# Mutations in a minibinder against translation initiation factor IF-3

The target was translation initiation factor IF-3 from Bacillales.

Target sequence: MNEAIQSKVVRLVSDSGQQVLPTAQALNMAIEMGLDLVQINESDPPVCKILDSGKYKFELQKKEKQNKQNQKIIVTKEIRLSITIDENDFQTKVKSAITFLTKGYHVKVSVRFRGREITHSKIGEELLAHFCQEVSHLVNSKTEAILQGRVLSILLKP

Starting binder: SERARRLRILQAIRDYRMDYNDLRSDFARDLRQADDEAEIAEAKRNYREEMRDLREVFLEALAAA

A model of the two together, with the target as the first chain:
């Protein structure tokens, strides 16, 4: 914007047309109008407009906010399992997953490996498979188990 | 060798710090996403259990170094 524009030449666009001129000249025109010179794109020469930058920024932020409000928000709940989880805790987490899936939430089920546990990833895979079996009647689709670093996870979709 | 032992100790410390930060982030996220007191209580119980496990793994790694 204004003096921050790095190109020495700009393509100035207005309601009356467009012209290519030195950046300094375009900046002087904006100053005379009491407005700002704003770079719109990274073309060569970059396209610029003379406008109220505060109003422009406000309208852009308002449009982005409205777009986010119109998006469907998918809630994802995470359930973490310890390799050493006991049966009572396992069933408690199964109950939580059932509640979340029934509410329409996506459920990410994960196992974190610590220390030497990573060499026994088969146990984690079996634990996830067992968990998925317990809730399979509420799941319409699931991802394959994905190992990222030391976390093995699966996403369950109702 | 003494150099190998020092390297194992340094790795154990790095692993502990990384896992600790992850558990803190998990706990904060669990609390943000909790819808009721039962979910808050579960988040707190999970955090306590995971921190205990992390401490045990760390102490074991130091002893084995």
């Amino acid at each position: 914007m204004n003096e921050a524009i790095q190109s020495k030449v700009v393509r100035l666009v207005s309601d009356s047309g467009q012209q290519v001129l030195p950046t300094a000249q375009a900046l002087n025109m904006a100053i005379e109008m009491g407005l700002d010179l704003v770079q719109i794109n990274e073309s060569d020469p970059p396209v610029c407009k003379i406008l109220d930058s505060g109003k422009y920024k406000f309208e852009l932020q308002k449009k982005e906010k409205q777009n986010k409000q119109n998006q469907k928000i998918i809630v994802t709940k995470e359930i973490r399992l310890s390799i050493t989880i006991d049966e009572n805790d396992f069933q408690t987490k199964v109950k939580s997953a059932i509640t979340f899936l029934t509410k329409g939430y996506h459920v990410k089920v994960s196992v974190r490996f610590r220390g030497r546990e990573i060499t026994h990833s088969k146990i984690g895979e079996e634990l996830l498979a067992h968990f998925c079996q317990e809730v399979s009647h509420l799941v319409n689709s699931k991802t394959e188990a994905i190992l990222q670093g030391r976390v093995l996870s699966i996403l369950l979709k109702p | 060798s003494e150099r190998a032992r020092r390297l194992r100790i340094l790795q154990a410390i790095r692993d502990y710090r990384m896992d600790y930060n992850d558990l803190r982030s998990d706990f904060a996220r669990d609390l943000r996403q909790a819808d009721d007191e039962a979910e808050i209580a579960e988040a707190k119980r999970n955090y306590r259990e995971e921190m205990r496990d992390l401490r045990e793994v760390f102490l074991e790694a130091l002893a084995a170094a």

All structures and binding effects here are computed estimates that await experimental confirmation.

## Around the target's Arg80 and Lys93

The first design carried D26N in helix 1, where Asp26 had rested against target Arg80 and formed salt bridges with it and Arg112. With D26N in place, the binder was predicted to bind about as well as the start, which remained the working design. Asn26 still lay against Arg80 but lost the bridges. The pose shifted and binder Asp53 paired with target Arg114, possibly compensating.

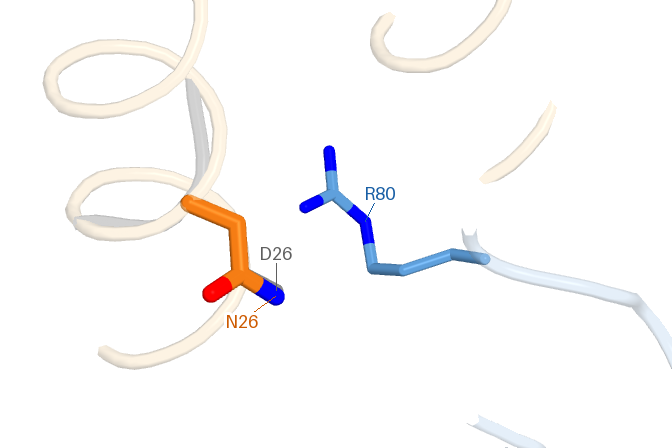
D26N beside target Arg80, with the old binder laid onto the new pose, the old side chain gray, the new one orange and the target blue. Dashes in these pictures mark polar contacts in a single prediction; a bond that most other predictions lack is treated as absent in the text.

E50Y replaced a helix 2 glutamate that had formed a salt bridge with target Arg80. Predicted engagement was impaired, and the mutation was dropped. The binder could not be placed reliably, perhaps because a bulky, neutral ring was a poor substitute for an acid facing arginine.

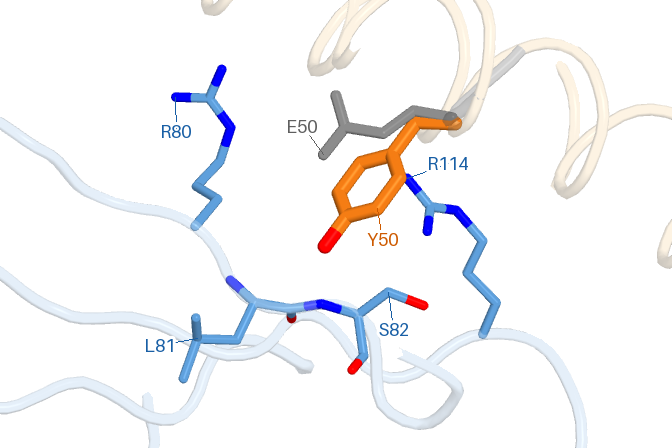
E50Y laid onto the earlier pose, with target Arg80, Leu81, Ser82 and Arg114.

D30Q removed another salt-bridge partner of target Arg80, this one on helix 1. All told, the variant was expected to bind about the same, and it was not kept. Gln30 only grazed Arg80, and binder Asp26 stopped packing there. In the shifted pose, binder Leu23 met target Arg112 and binder Glu42 paired with target Lys93, which may have balanced the losses.

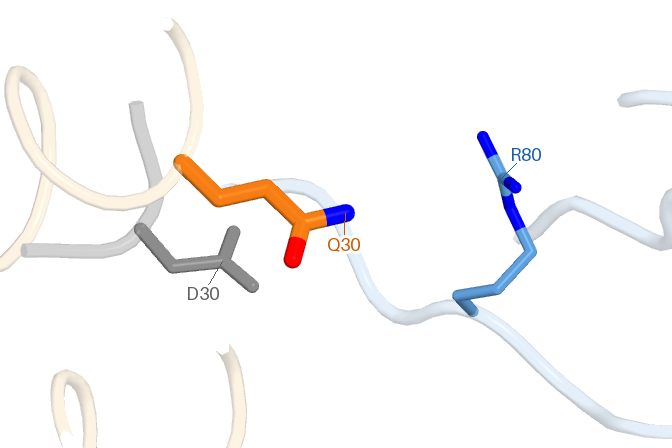
D30Q beside target Arg80.

N46Y changed a helix 2 asparagine that had hydrogen-bonded to target Lys93. The modelled grip loosened, so Asn46 stayed. No dependable pose emerged, but tyrosine may have been too large for a site where a short polar group met the lysine.

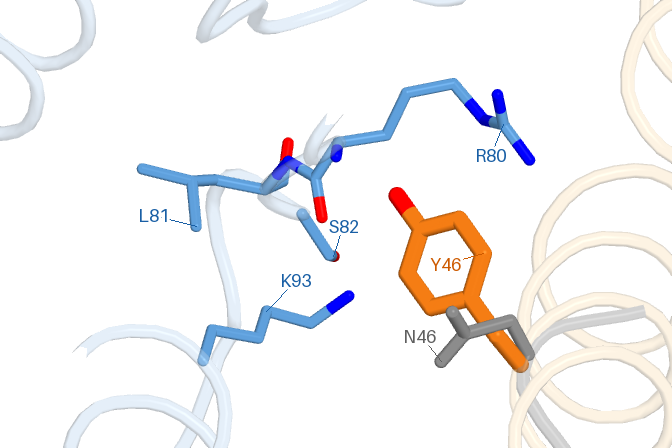
N46Y laid onto the earlier pose, with target Arg80, Leu81, Ser82 and Lys93.

## Helix 2 and the binder's turn

E60D shortened a helix 2 acid that had no lasting contact with the target. The variant was predicted to be about as good a binder as the working design and was set aside. Asp60 also stayed free, consistent with a conservative change outside the contact surface, although binder Asp53 gained a hydrogen bond to target Ser82.

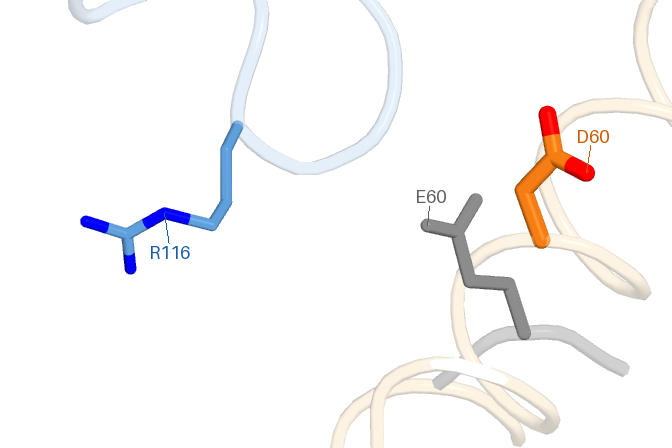
E60D, shown with target Arg116.

L54V trimmed a helix 2 leucine that had only brushed target Arg114. Computed binding increased, and this became the working design. Val54 packed against Arg114, while binder Asp35 gained a hydrogen bond to target Tyr105. Arginine offers a nonpolar stalk as well as a charged tip, and the compact valine may have fitted against it more comfortably.

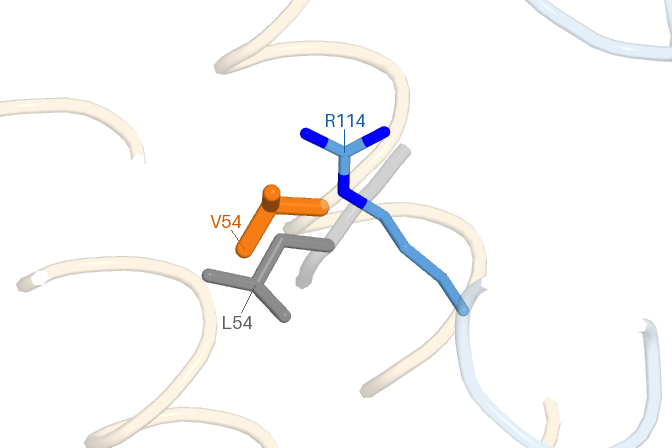
L54V beside target Arg114.

E39D shortened a glutamate early in helix 2 that had paired with target Lys77 and leaned on Phe100. With E39D in place, the binder was predicted to bind worse, so Glu39 was retained. Asp39 kept the salt bridge but lost Phe100, suggesting that reach mattered alongside charge. The pose also moved, and new salt bridges elsewhere came with the loss of binder Asp26's packing and of hydrogen bonds to target Lys77 and Tyr105.

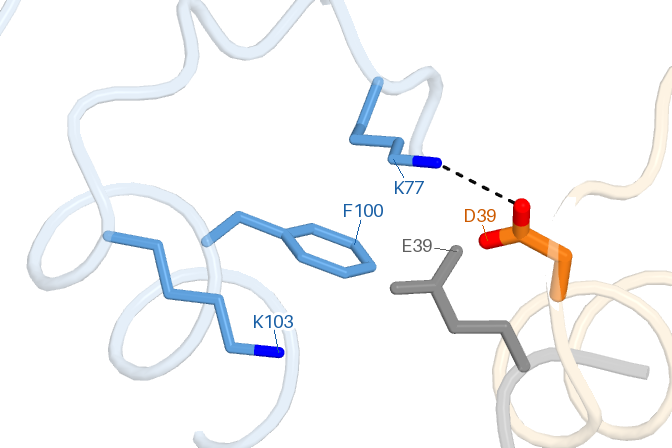
E39D with target Lys77, Phe100 and Lys103.

D30S put a small hydroxyl on helix 1, where Asp30 had bridged to target Arg80 while sitting near the like-charged Glu78. Engagement was expected to suffer, and the working design stood. The model gave no trustworthy pose. In this background, losing the attraction may have cost more than relieving the repulsion gained.

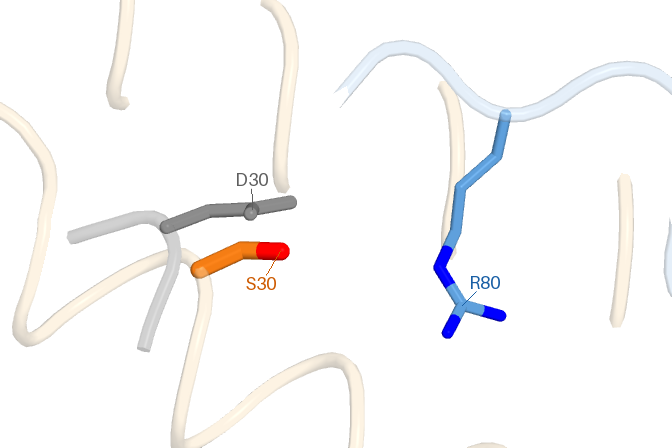
D30S beside target Arg80.

D35W altered the loop between the binder's helices, where Asp35 had made a salt bridge to target Lys77 and a hydrogen bond to Tyr105. Overall, the variant was predicted to bind far more weakly and was discarded. Its placement was uncertain. A large, neutral indole probably could not replace a carboxylate between these polar partners.

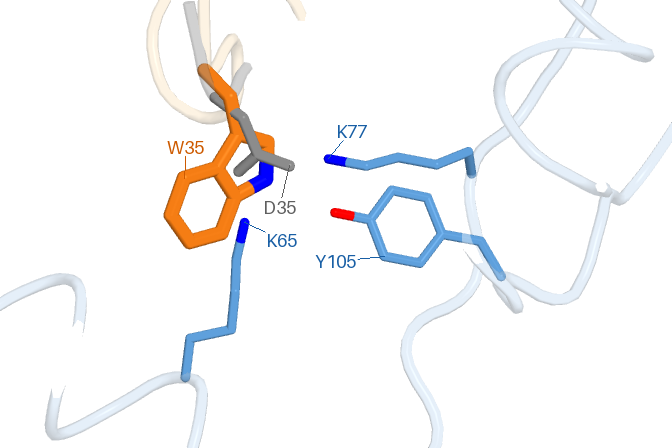
D35W with target Lys65, Lys77 and Tyr105.

V54Y enlarged the helix 2 residue that had nestled against target Arg114. The computed grip slackened, and Val54 stayed. No convincing pose was found, but valine's advantage over both leucine and tyrosine suggested limited room here.

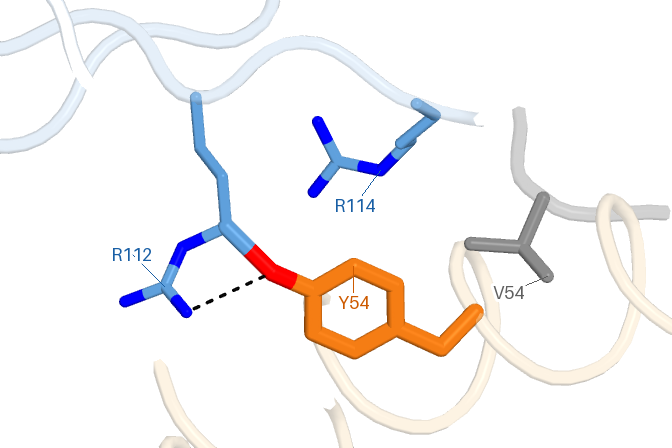
V54Y with target Arg112 and Arg114.

N46D gave a negative charge to the helix 2 residue that had hydrogen-bonded to target Lys93. The variant was modelled as a better binder than the working design and replaced it. Asp46 formed a salt bridge with Lys93, though binder Asp35 lost its bond to target Tyr105. Unlike tyrosine, aspartate added complementary charge at nearly the same size, which likely explained the gain.

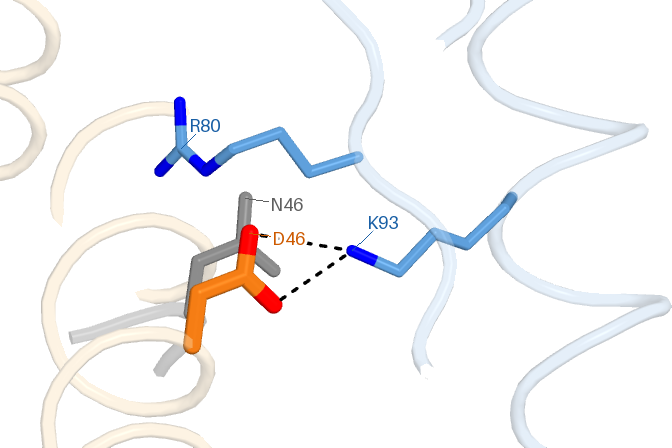
N46D with target Arg80 and Lys93.

E56R+A61D changed two residues late in helix 2, neither in steady contact with the target. Predicted binding rose, and both were carried forward. Arg56 hydrogen-bonded to target Thr84, while Asp61 lay against target Arg116 and bonded to its backbone. Binder Asp15 and Asp19 also engaged target Gly115, through packing and a backbone hydrogen bond respectively. The broader interface probably helped, but neither mutation could be credited alone.

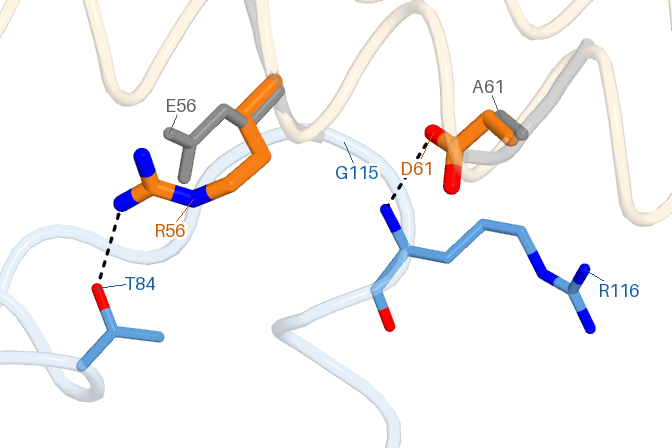
E56R+A61D with target Thr84, Gly115 and Arg116, the old binder laid onto the new pose.

## Helix 1 and the target's arginines

D26W+L31H fell in helix 1. Asp26 had packed against target Arg80 and bridged to it and Arg112, whereas Leu31 had no regular partner. With both in place, the binder was predicted to bind far worse, and neither was kept. Trp26 touched Arg80 without the bridges, His31 stayed unengaged, and the shifted pose lost helix 1's contacts with target Gly115. Since D26N had earlier shed the same charge harmlessly, tryptophan's bulk or an effect of His31 on the binder's fold seemed likelier causes.

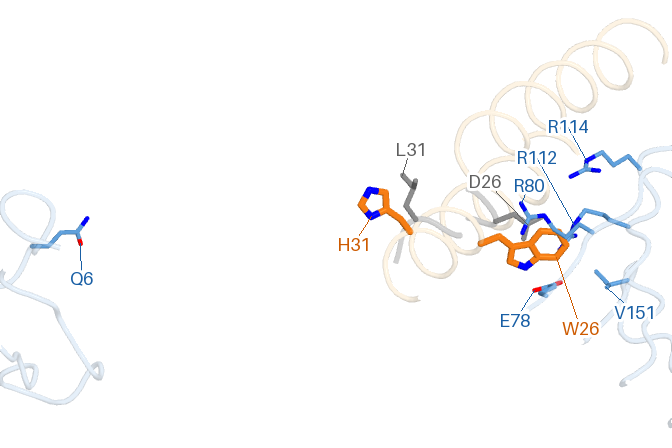
D26W+L31H with target residues including Glu78, Arg80, Arg112 and Arg114.

D22Q+R32H also lay in helix 1, where Asp22 had packed and formed a salt bridge with target Arg112, and Arg32 had made no persistent contact. Modelled engagement was roughly preserved, and the working design was unchanged. Gln22 kept only the packing, and His32 found no partner. The pose slid, trading helix 1's contacts at target Gly115 for others at Tyr105 and Arg80. Similar changes had accompanied the previous design's large decline, so they did not explain the outcome.

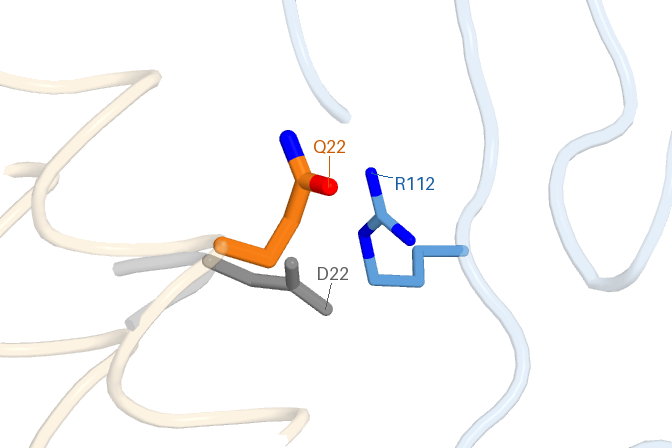
D22Q beside target Arg112, with the old binder laid onto the new pose.

D30S was tried again, now alongside N46D and E56R+A61D, with Asp30 still bridging to target Arg80 near Glu78. All told, this variant was predicted to bind more strongly, and it became the working design. Ser30 hydrogen-bonded to Arg80, while binder Asp26 lost its bridge to that residue. Binder Arg56 exchanged target Thr84 for a salt bridge with Glu117. With the binder better anchored elsewhere, removing the repulsion from Glu78 may now have outweighed the lost attraction.

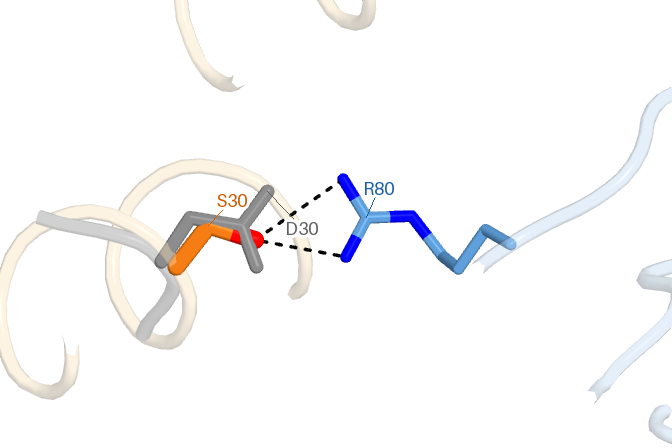
D30S beside target Arg80.

L23T placed a small polar residue on helix 1, where leucine had scarcely reached target Arg114. The predicted grip tightened, and the mutation was adopted. Thr23 hydrogen-bonded to Arg114, and binder Asp61's bond to the backbone of target Arg116 reappeared. The hydroxyl plausibly gave Arg114 a partner that leucine could not supply.

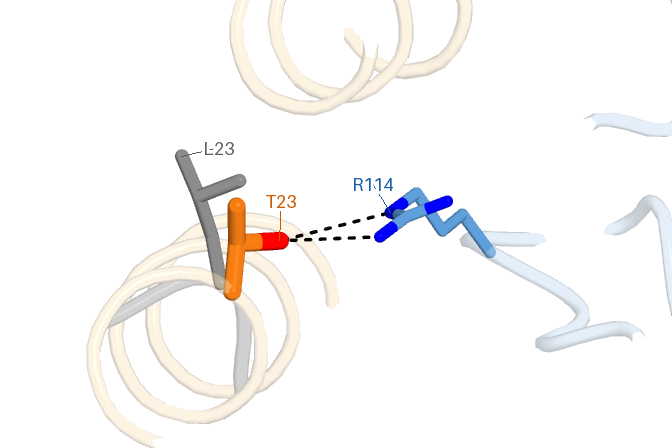
L23T beside target Arg114.

## From the target's Glu117 to Lys77

V57Y enlarged a helix 2 valine that had sat against target Arg114, Gly115 and Glu117. The variant was computed to be a worse binder than the working design and was dropped. Tyr57 kept those contacts and hydrogen-bonded to Glu117, while binder Asp26 and Glu50 gained bridges to Arg114. However, binder Asp15, Asp53 and Val54 lost their respective contacts with target Gly115, Ser82 and Arg114, suggesting that the ring disturbed the surrounding fit.

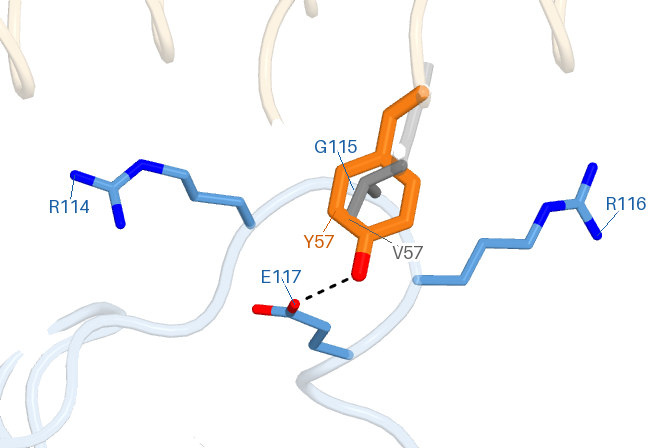
V57Y with target Arg114, Gly115, Arg116 and Glu117.

E49M removed a helix 2 acid that had lain close to the like-charged target Asp89. Predicted binding showed essentially no change, so Glu49 remained. Met49 made only glancing contact with Asp89. The repulsion may have been mild, with methionine adding little packing in its place.

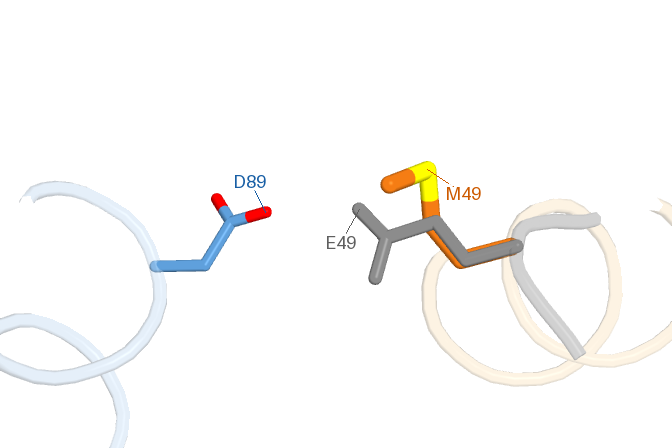
E49M beside target Asp89.

S30E+E39W changed both helices. Ser30 had hydrogen-bonded to target Arg80, and Glu39 had paired with target Lys77 while resting on Phe100. With the pair in place, the binder was expected to bind far worse, and it was rejected. Glu30 bridged to Arg80, but Trp39 merely lay against Lys77, without the salt bridge or Phe100 contact. Binder Asp26 lost its packing on Arg80, and the backbone hydrogen bond between binder Gln33 and Lys77 disappeared. Losing Glu39's contacts, restoring an acid at position 30, or both could have been responsible.

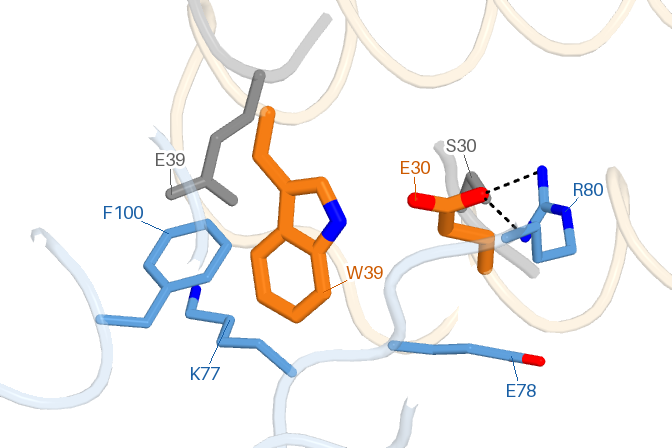
S30E+E39W with target Lys77, Glu78, Arg80 and Phe100.

## The whole interface

The best design of the series carried L23T+D30S+N46D+L54V+E56R+A61D. It was predicted to bind far better than the start, with a confidently modelled interface.

Final binder: SERARRLRILQAIRDYRMDYNDTRSDFARSLRQADDEAEIAEAKRDYREEMRDVRRVFLEDLAAA

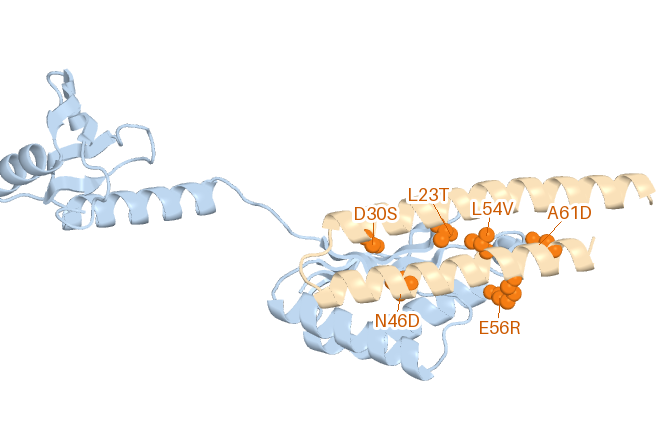
The final complex, with the target pale blue, the binder pale orange and side chains that differ from the start as orange spheres.

The predictions favored a largely acidic binder face against this target's lysines and arginines. Binder Asp35 and Glu39 met target Lys77, with glutamate long enough to reach Phe100 too, while binder Asp46 met target Lys93 and binder Glu50 met target Arg80. Around target Arg114, compact binder residues were preferred: threonine at 23 and valines at 54 and 57. Binder Arg56 and Asp61, tested only together, extended the interface along target Glu117 and Arg116. Serine at binder position 30 was favored only once that pair and Asp46 were present.

Not every charge was needed, as designs with neutral residues at binder positions 22, 26 or 49 ranked about level. The predictions argued against shortening Glu39 and against large aromatic residues on this face. Every design with tyrosine or tryptophan at 26, 35, 39, 46, 50, 54 or 57 ranked lower, though those at 26 and 39 each carried a second mutation.